# Reshaping a minibinder against 6-carboxy-5,6,7,8-tetrahydropterin synthase

Target synthase sequence: MYEVRVEADFVAAHFLTDYHGKCERLHGHNYRVLAHAQGTELDEGGMLFDFGILKKALREVCAQLDHRNLNDFSFFNGNPSAERIAEFIFTEIKKLSPDCPLVAVDVYETPTSRARFYQENRLVLKS

Starting 75-residue binder: GPEDEEERRELRKQFAEAMKEFFEIHPEMAKSIKEDLKKIDFSEFTVEEWREILKDFKEMVDFFRKNYREFRARR

The two are predicted to dock like this:
């Protein structure tokens, strides 16, 4: 089993309300994003998938979010949690690079708080 | 109380001043955040809730001020 991983970041605002419609969180964050591809087969050049292609796709999706109010994105339905951001980025990378064996996206909302979106039955090793 | 009402009025003034600064730094983000804030019913906010949202808002403005020059240079 082989894995390639690429990383990017973006800054954005998010705005969450509590159960009573009051502002709960109004913050800017520097989001750190990791994209993981896995597989068992390498191409003739010994690569699972080209780092440059995957990194470009990740950077393009992050650029869509960069310096934005995440509440403006209908995908998040008013709740731009790190979990939903990870799902969005995964979905958009697959659209940009359908042949990528993408298995997971990690979104760090802080250096110590990470959410992951992944395909079931695909183990993404730590780091 | 009258002291609470005066403090809420001062906090609203500080919020408006911080919003003006945000528009100078990052007008598109400021416009978007302002529209979201209009959806909130502030009439139920206690003084403590006003202090908290103002603190968070000022921190967010400062965050984007620090990141703004790098962002503008890349455009």
């Amino acid at each position: 089993m082989y894995e390639v991983r690429v990383e990017a970041d973006f800054v954005a605002a998010h705005f969450l309300t509590d159960y009573h419609g009051k502002c709960e969180r109004l913050h800017g964050h520097n989001y750190r994003v990791l994209a993981h591809a896995q597989g068992t087969e390498l191409d003739e050049g010994g690569m699972l998938f080209d780092f440059g292609i995957l990194k470009k796709a990740l950077r393009e999706v992050c650029a869509q979010l960069d310096h934005r109010n995440l509440n403006d994105f209908s995908f998040f339905n008013g709740n731009p949690s790190a979990e939903r951001i990870a799902e969005f980025i995964f979905t958009e990378i697959k659209k940009l690079s359908p042949d990528c064996p993408l298995v997971a996206v990690d979104v760090y909302e802080t250096p110590t708080s990470r959410a992951r979106f992944y395909q079931e039955n695909r183990l993404v090793l730590k780091s | 109380g009258p002291e609470d009402e005066e403090e809420r009025r001062e906090l609203r003034k500080q919020f408006a001043e911080a919003m003006k600064e945000f528009f100078e730094i990052h007008p598109e983000m400021a416009k978007s955040i302002k529209e979201d804030l209009k959806k909130i019913d502030f009439s139920e906010f206690t003084v403590e809730e006003w202090r908290e949202i103002l603190k968070d808002f000022k921190e967010m403005v400062d965050f984007f001020r620090k990141n703004y020059r790098e962002f503008r240079a890349r455009r």

The site comprises the target's strand residues Asp9, Val11 to Ala13, Phe15 and Glu24 to Asn30, loop residues Cys23 and Asp66 to Asn69, and helical Asn71 and Asp72. The binder faces it with its second and third helices and nearby loops. All structures here are computed, and every verdict on binding derives from them rather than from measurement.

Each mutant is built on, and compared with, the best design so far. Changes always refer to binder residues.

## Beside the target's His67 loop and central strands

Q: Would p.Met29Phe be expected to help or hurt the interaction?

A: Hurt, badly. In the binder's second helix, Met29 rests against the target's Ala13, His67, Arg68 and Asn69. With phenylalanine, no reliable pose emerges. A rigid ring is probably too bulky for this niche.

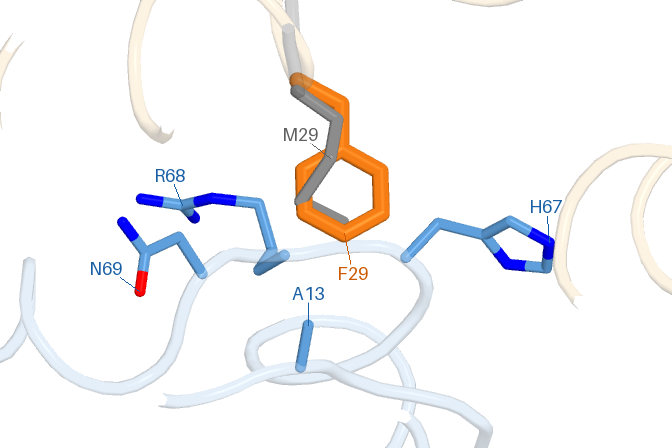
The p.Met29Phe change near target Ala13, His67, Arg68 and Asn69, with the old side chain gray, the new orange and the target blue. Throughout, dashed lines are the polar contacts of just the one model drawn; some don't hold up in repeat predictions, and the text doesn't count them.

Q: What is the predicted net effect of p.His26Leu/p.Met29Val/p.Phe63Gln/p.Phe71Asn?

A: A net loss in binding, with no dependable pose. The binder's Phe63 originally covers target Val11 and Gly28 to Asn30, while its Phe71 touches target His67 and its His26 grazes it. Making both phenylalanines polar and shortening Met29 plausibly sacrifices nonpolar contact, but no single change can be blamed.

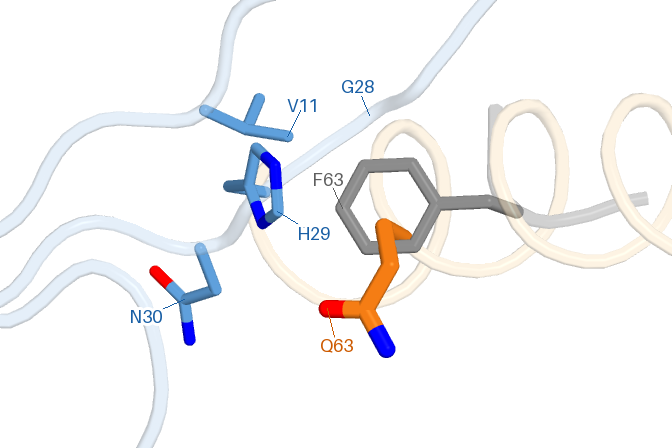
The p.Phe63Gln change beside target Val11, Gly28, His29 and Asn30.

Q: Does p.Phe64Val weaken predicted binding?

A: Yes, it does. Phe64, in the binder's third helix, lies over target Ala12, Ala13 and Gly28. Valine probably cannot reach across these small residues, and the pose becomes uncertain.

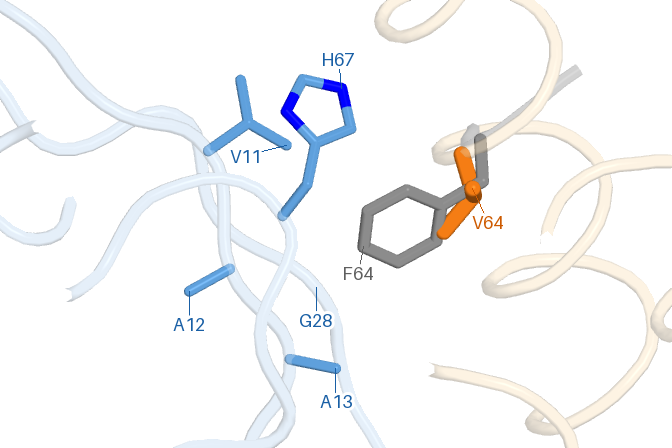
The p.Phe64Val change among target Val11, Ala12, Ala13, Gly28 and His67.

Q: Is the p.His26Asn mutant predicted to bind less well?

A: No, about as well. Either loop residue only brushes target His67, so little seems at stake. Binder Phe64 gains target Val11, while binder Met29 loses target Asn69. The starting design stays.

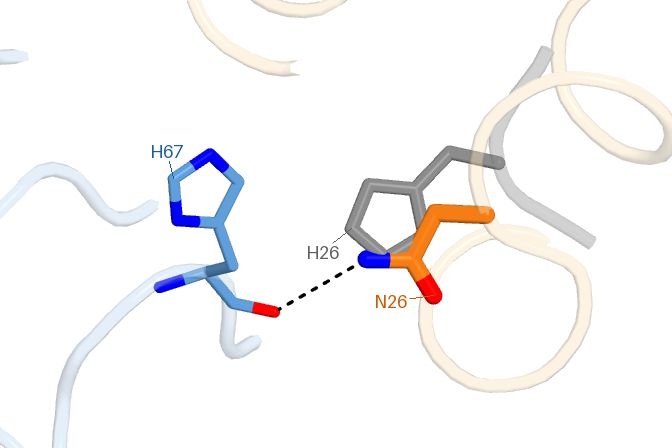
The p.His26Asn change next to target His67.

Q: Is the modelled interaction likely to be reinforced by p.Ile53His/p.Asp56Glu/p.Phe63Trp/p.Phe71Met?

A: No, likely severely undermined. These third-helix positions originally meet the target at Cys23, at Leu26 and His27 (faintly), around Gly28, and at His67, respectively. The mutant has no trustworthy pose. Tryptophan may crowd the strands, though its effect is not isolated.

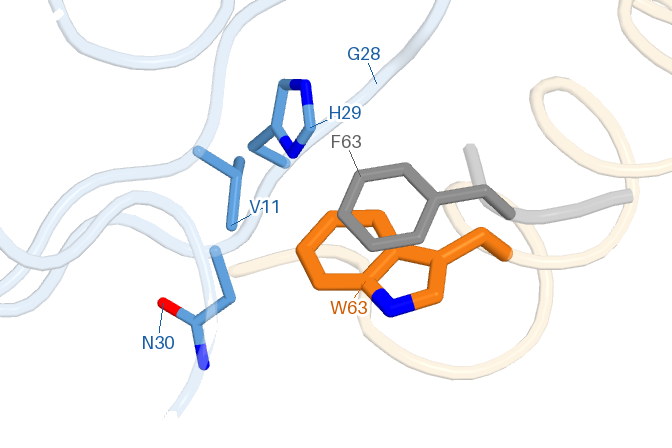
The p.Phe63Trp change beside target Val11, Gly28, His29 and Asn30.

Q: Should p.Met29Leu go into the affinity-maturation round?

A: Yes; it is predicted to boost binding and becomes the best design so far. Leucine keeps target His67, Arg68 and Asn69 but gives up Ala13. Binder His26 now settles against target His67, and binder Arg74 forms a salt bridge with target Asp66. Leucine, more compact than methionine or phenylalanine yet longer than valine, may let the binder seat better against this loop.

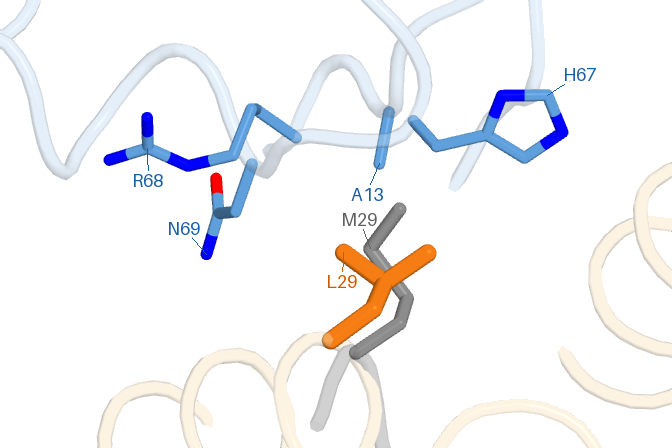
The p.Met29Leu change near target Ala13, His67, Arg68 and Asn69.

Q: Would p.Glu70Asp be expected to help or hurt?

A: Neither, really. Both acidic side chains lack lasting contact with the target from this third-helix position, which probably explains the indifference. Glutamate stays.

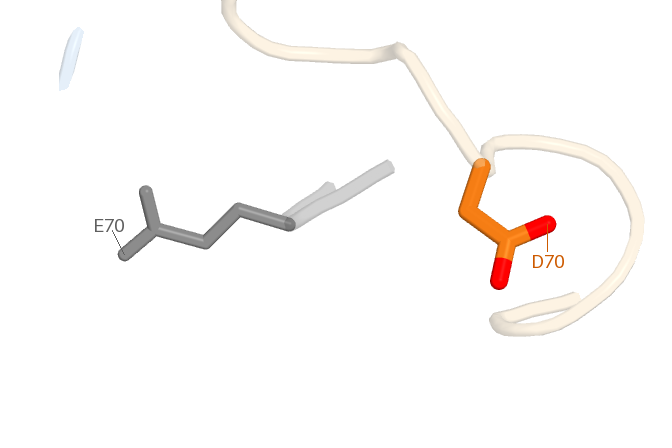
The p.Glu70Asp change, with the old binder laid onto the new pose and no target residue close enough to draw.

## Around the target's Phe15, Cys23 and Glu24

Q: What is the predicted net effect of p.Asp36His/p.Ile53Phe/p.Phe63Leu/p.Arg72Leu?

A: A net gain in binding, and all four changes carry forward. Binder Asp36 touches target Phe15 and hydrogen-bonds to Asn69 and Asn71. Histidine still touches Phe15 and Asn71 but bonds to target Glu24 instead, and removing the negative charge may suit this acidic neighborhood.

Binder Leu63 preserves phenylalanine's contacts with target Val11, Gly28 and His29. Binder positions 53 and 72 make no steady contact on either side of this comparison. Elsewhere, binder Phe45, Asp56 and Met60 gain target Cys23, His27 and Ala13, respectively, while binder Ile40 loses Phe15. The credit belongs to the set.

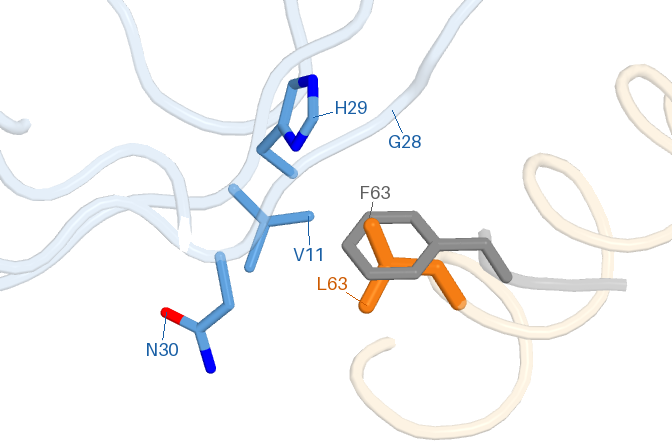
The p.Phe63Leu change beside target Val11, Gly28, His29 and Asn30.

Q: Does p.Leu37Met/p.Phe45Tyr/p.Trp50Glu/p.Arg69Pro weaken predicted binding?

A: No, it strengthens it, making this the best design so far. In the binder's loop, Tyr45 retains the contact with target Cys23 and adds a hydrogen bond to the Glu24 backbone, which phenylalanine's ring cannot supply. Binder Met37 meets target Phe15 as leucine does, and positions 50 and 69 have no stable target contact.

Binder Ile40 gains target Phe15 and Glu24, and binder His26 bonds to target His67, although binder Glu49 loses its salt bridge with target Lys22. Tyrosine's hydroxyl is a plausible contributor, but is not tested alone.

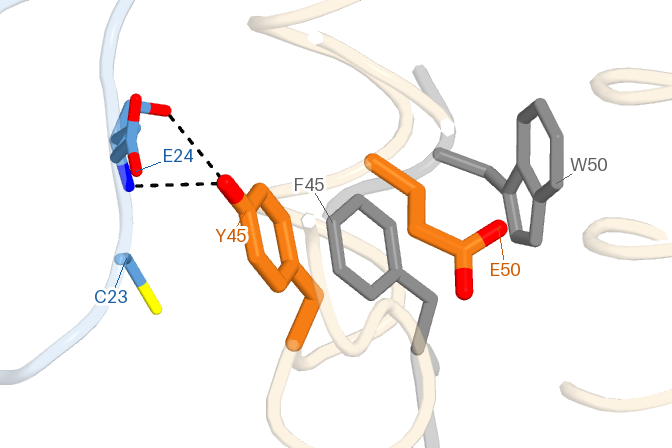
The p.Phe45Tyr and p.Trp50Glu changes, with target Cys23 and Glu24.

## Across the contact faces of both helices

Q: On this background, is the p.His26Asn mutant predicted to bind less well?

A: No, about as well. Asparagine gives up the hydrogen bond to target His67 and only skims that residue, so the bond appears dispensable. Binder Glu49 gains target Cys23, and binder Met60 loses Ala13. Histidine stays.

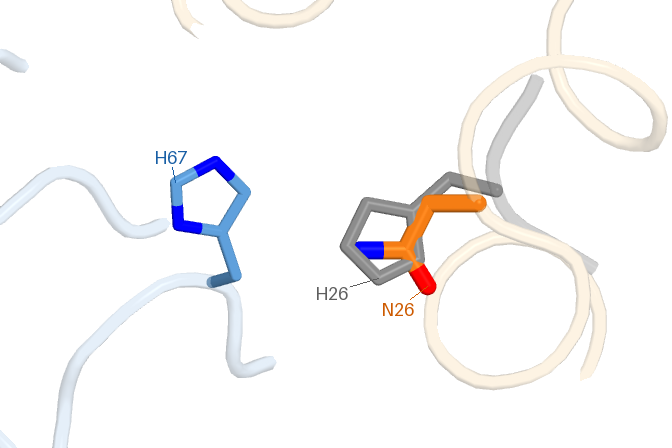
The p.His26Asn change next to target His67.

Q: Is the modelled interaction likely to be reinforced by p.Tyr45Phe/p.Phe64Gln/p.Phe71Trp/p.Arg74Gly?

A: No, likely greatly undermined, with no credible pose. The changes remove the groups that bond to the target's Glu24 backbone and Asp66, and enlarge the ring beside its His67. They also put a polar amide where binder Phe64 covers target Val11 to Ala13. Any of these could contribute.

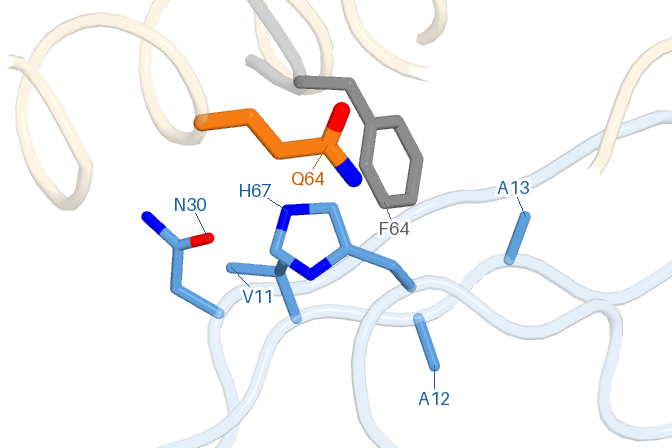
The p.Phe64Gln change among target Val11, Ala12, Ala13, Asn30 and His67.

Q: Should p.Ser32Thr/p.Ile33Tyr/p.His36Phe/p.Ile40Val go into the affinity-maturation round?

A: No; it is predicted to undermine binding sharply, leaving the pose unresolved. Beforehand, binder Ser32 hydrogen-bonds to target Asn69 and Asp72, and binder Ile33, His36 and Ile40 surround target Phe15. Tyrosine may overfill the space at 33, and phenylalanine cannot keep histidine's bond to target Glu24, but the effects are inseparable.

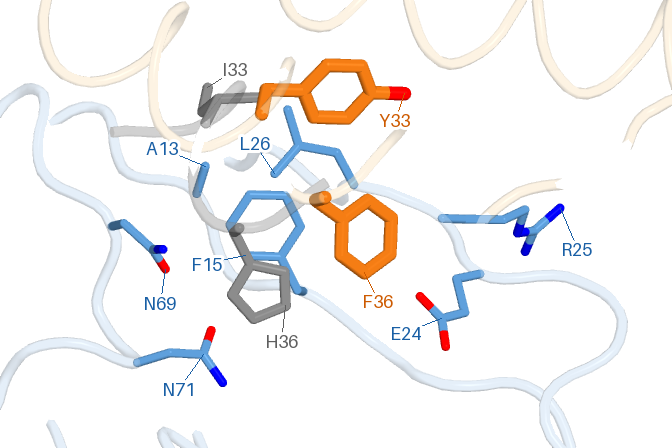
The p.His36Phe and p.Ile33Tyr changes near target Phe15, Glu24, Leu26, Asn69 and Asn71.

Q: Would p.Ile33His/p.Phe57Leu/p.Leu63Ser/p.Phe71Ser be expected to help or hurt?

A: Hurt, greatly; the binder can no longer be placed with confidence. Its Ile33 and Phe57 both touch target Leu26, its Leu63 covers Val11, and its Phe71 meets His67. Each becomes smaller or more polar, probably eroding nonpolar contact across the site.

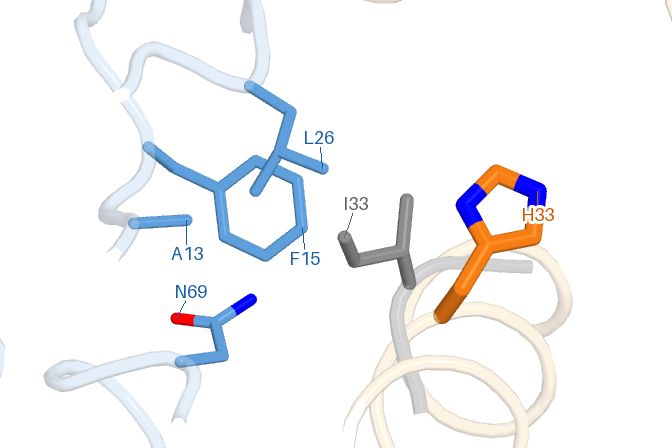
The p.Ile33His change near target Ala13, Phe15, Leu26 and Asn69.

Q: What is the predicted net effect of p.His26Tyr/p.Met37Leu/p.Ile40Arg/p.Asn67Tyr?

A: A large net loss in binding, despite new polar contacts. Binder Arg40 forms a salt bridge with target Glu24, and binder Tyr67 keeps Val11 while adding a hydrogen bond to Asn30. Binder Leu37 still meets target Phe15.

However, position 40 loses target Phe15, binder Tyr26 touches His67 without bonding, and binder Ile33 loses Asn69. The lost packing may matter, but the contacts do not clearly explain so large a drop.

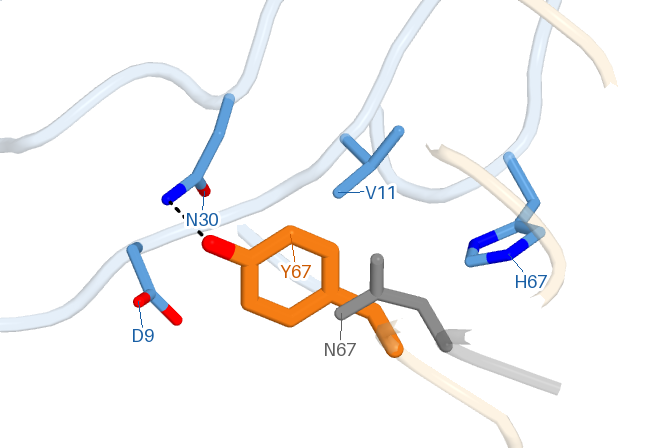
The p.Asn67Tyr change near target Asp9, Val11, Asn30 and His67.

Q: Does p.Phe64Trp weaken predicted binding?

A: Yes, greatly. Tryptophan keeps target Val11 to Ala13, reaches Gly28 and His29, and hydrogen-bonds to Asn30, but leaves His67. Meanwhile, binder Asp56 loses target His27, Met60 loses Ala13, and Leu63 trades Val11 for Asn30. The larger ring seems to unsettle its neighbors. With valine also faring worse, phenylalanine looks well matched in size.

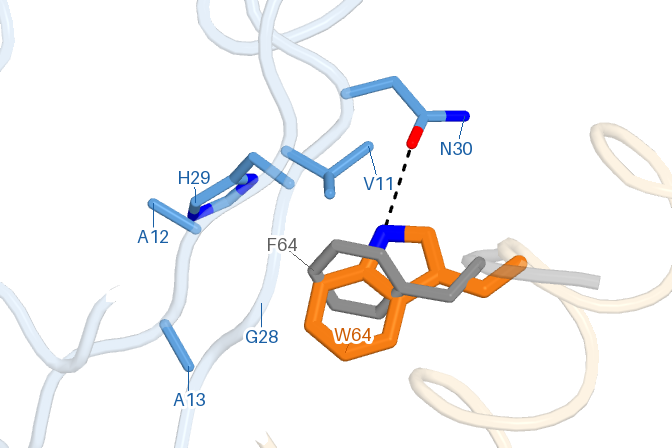
The p.Phe64Trp change near target Val11 to Ala13 and Gly28 to Asn30, with the old binder laid onto the new pose.

Q: Is the p.Ile33Asn/p.Glu44Gln/p.Glu49Asp/p.Glu70Ile mutant predicted to bind less well?

A: Yes, far less well, and the pose shifts. Binder Asn33 keeps target Leu26 but loses Phe15 and Asn69, while binder Met37 also loses Phe15. Binder Gln44 makes only glancing contact, and Asp49 pairs with target Lys22. Binder Ile70 drops the negative charge near target Asp9 and meets Cys62, Ala63 and Asp66. These gains apparently cannot offset the disruption around target Phe15.

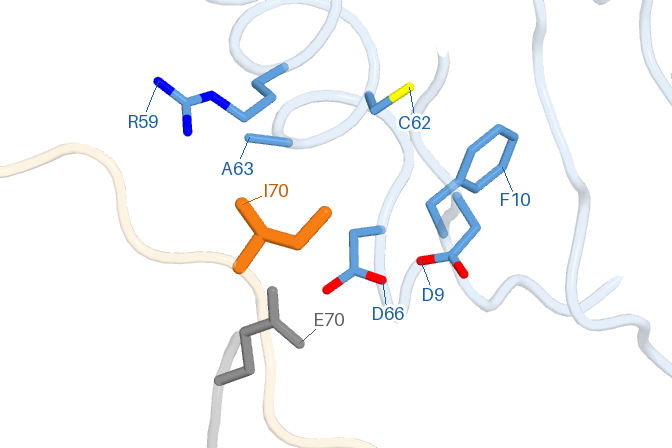
The p.Glu70Ile change with target Asp9, Phe10, Arg59, Cys62, Ala63 and Asp66, the old binder laid onto the new pose.

## What this target wants

The best design overall combines p.Met29Leu, p.Asp36His/p.Ile53Phe/p.Phe63Leu/p.Arg72Leu and p.Leu37Met/p.Phe45Tyr/p.Trp50Glu/p.Arg69Pro. It has a confidently modelled interface and is predicted to bind far better than the start.

Final sequence: GPEDEEERRELRKQFAEAMKEFFEIHPELAKSIKEHMKKIDFSEYTVEEEREFLKDFKEMVDLFRKNYPEFLARR

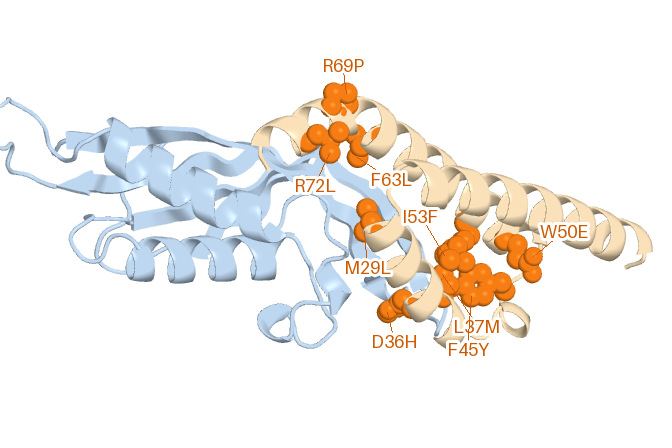
The final complex, with the target pale blue, the binder pale orange and side chains that differ from the start as orange spheres.

The predictions favor nonpolar side chains of well-matched size. Single changes give the clearest evidence: leucine at binder position 29 against the target's Arg68 and Asn69, and phenylalanine at 64 over its Val11 to Ala13. With less individual support, they favor binder Ile33, Met37 and Ile40 around target Phe15; Phe53, Phe57 and Met60 on target Leu26; Leu63 over target Gly28; and Phe71 against target His67.

The favored polar contacts link binder Ser32 to target Asn69 and Asp72, His36 and Tyr45 to target Glu24, Asp56 to target Arg25 and His27, and Arg74 to target Asp66. Asparagine at binder position 26 and aspartate at 70 appear tolerated.

The predictions argue against phenylalanine at 29, valine or tryptophan at 64, and sets of changes that make the nonpolar face polar. They also disfavor mutants that gain a hydrogen bond or salt bridge while disturbing the surrounding packing.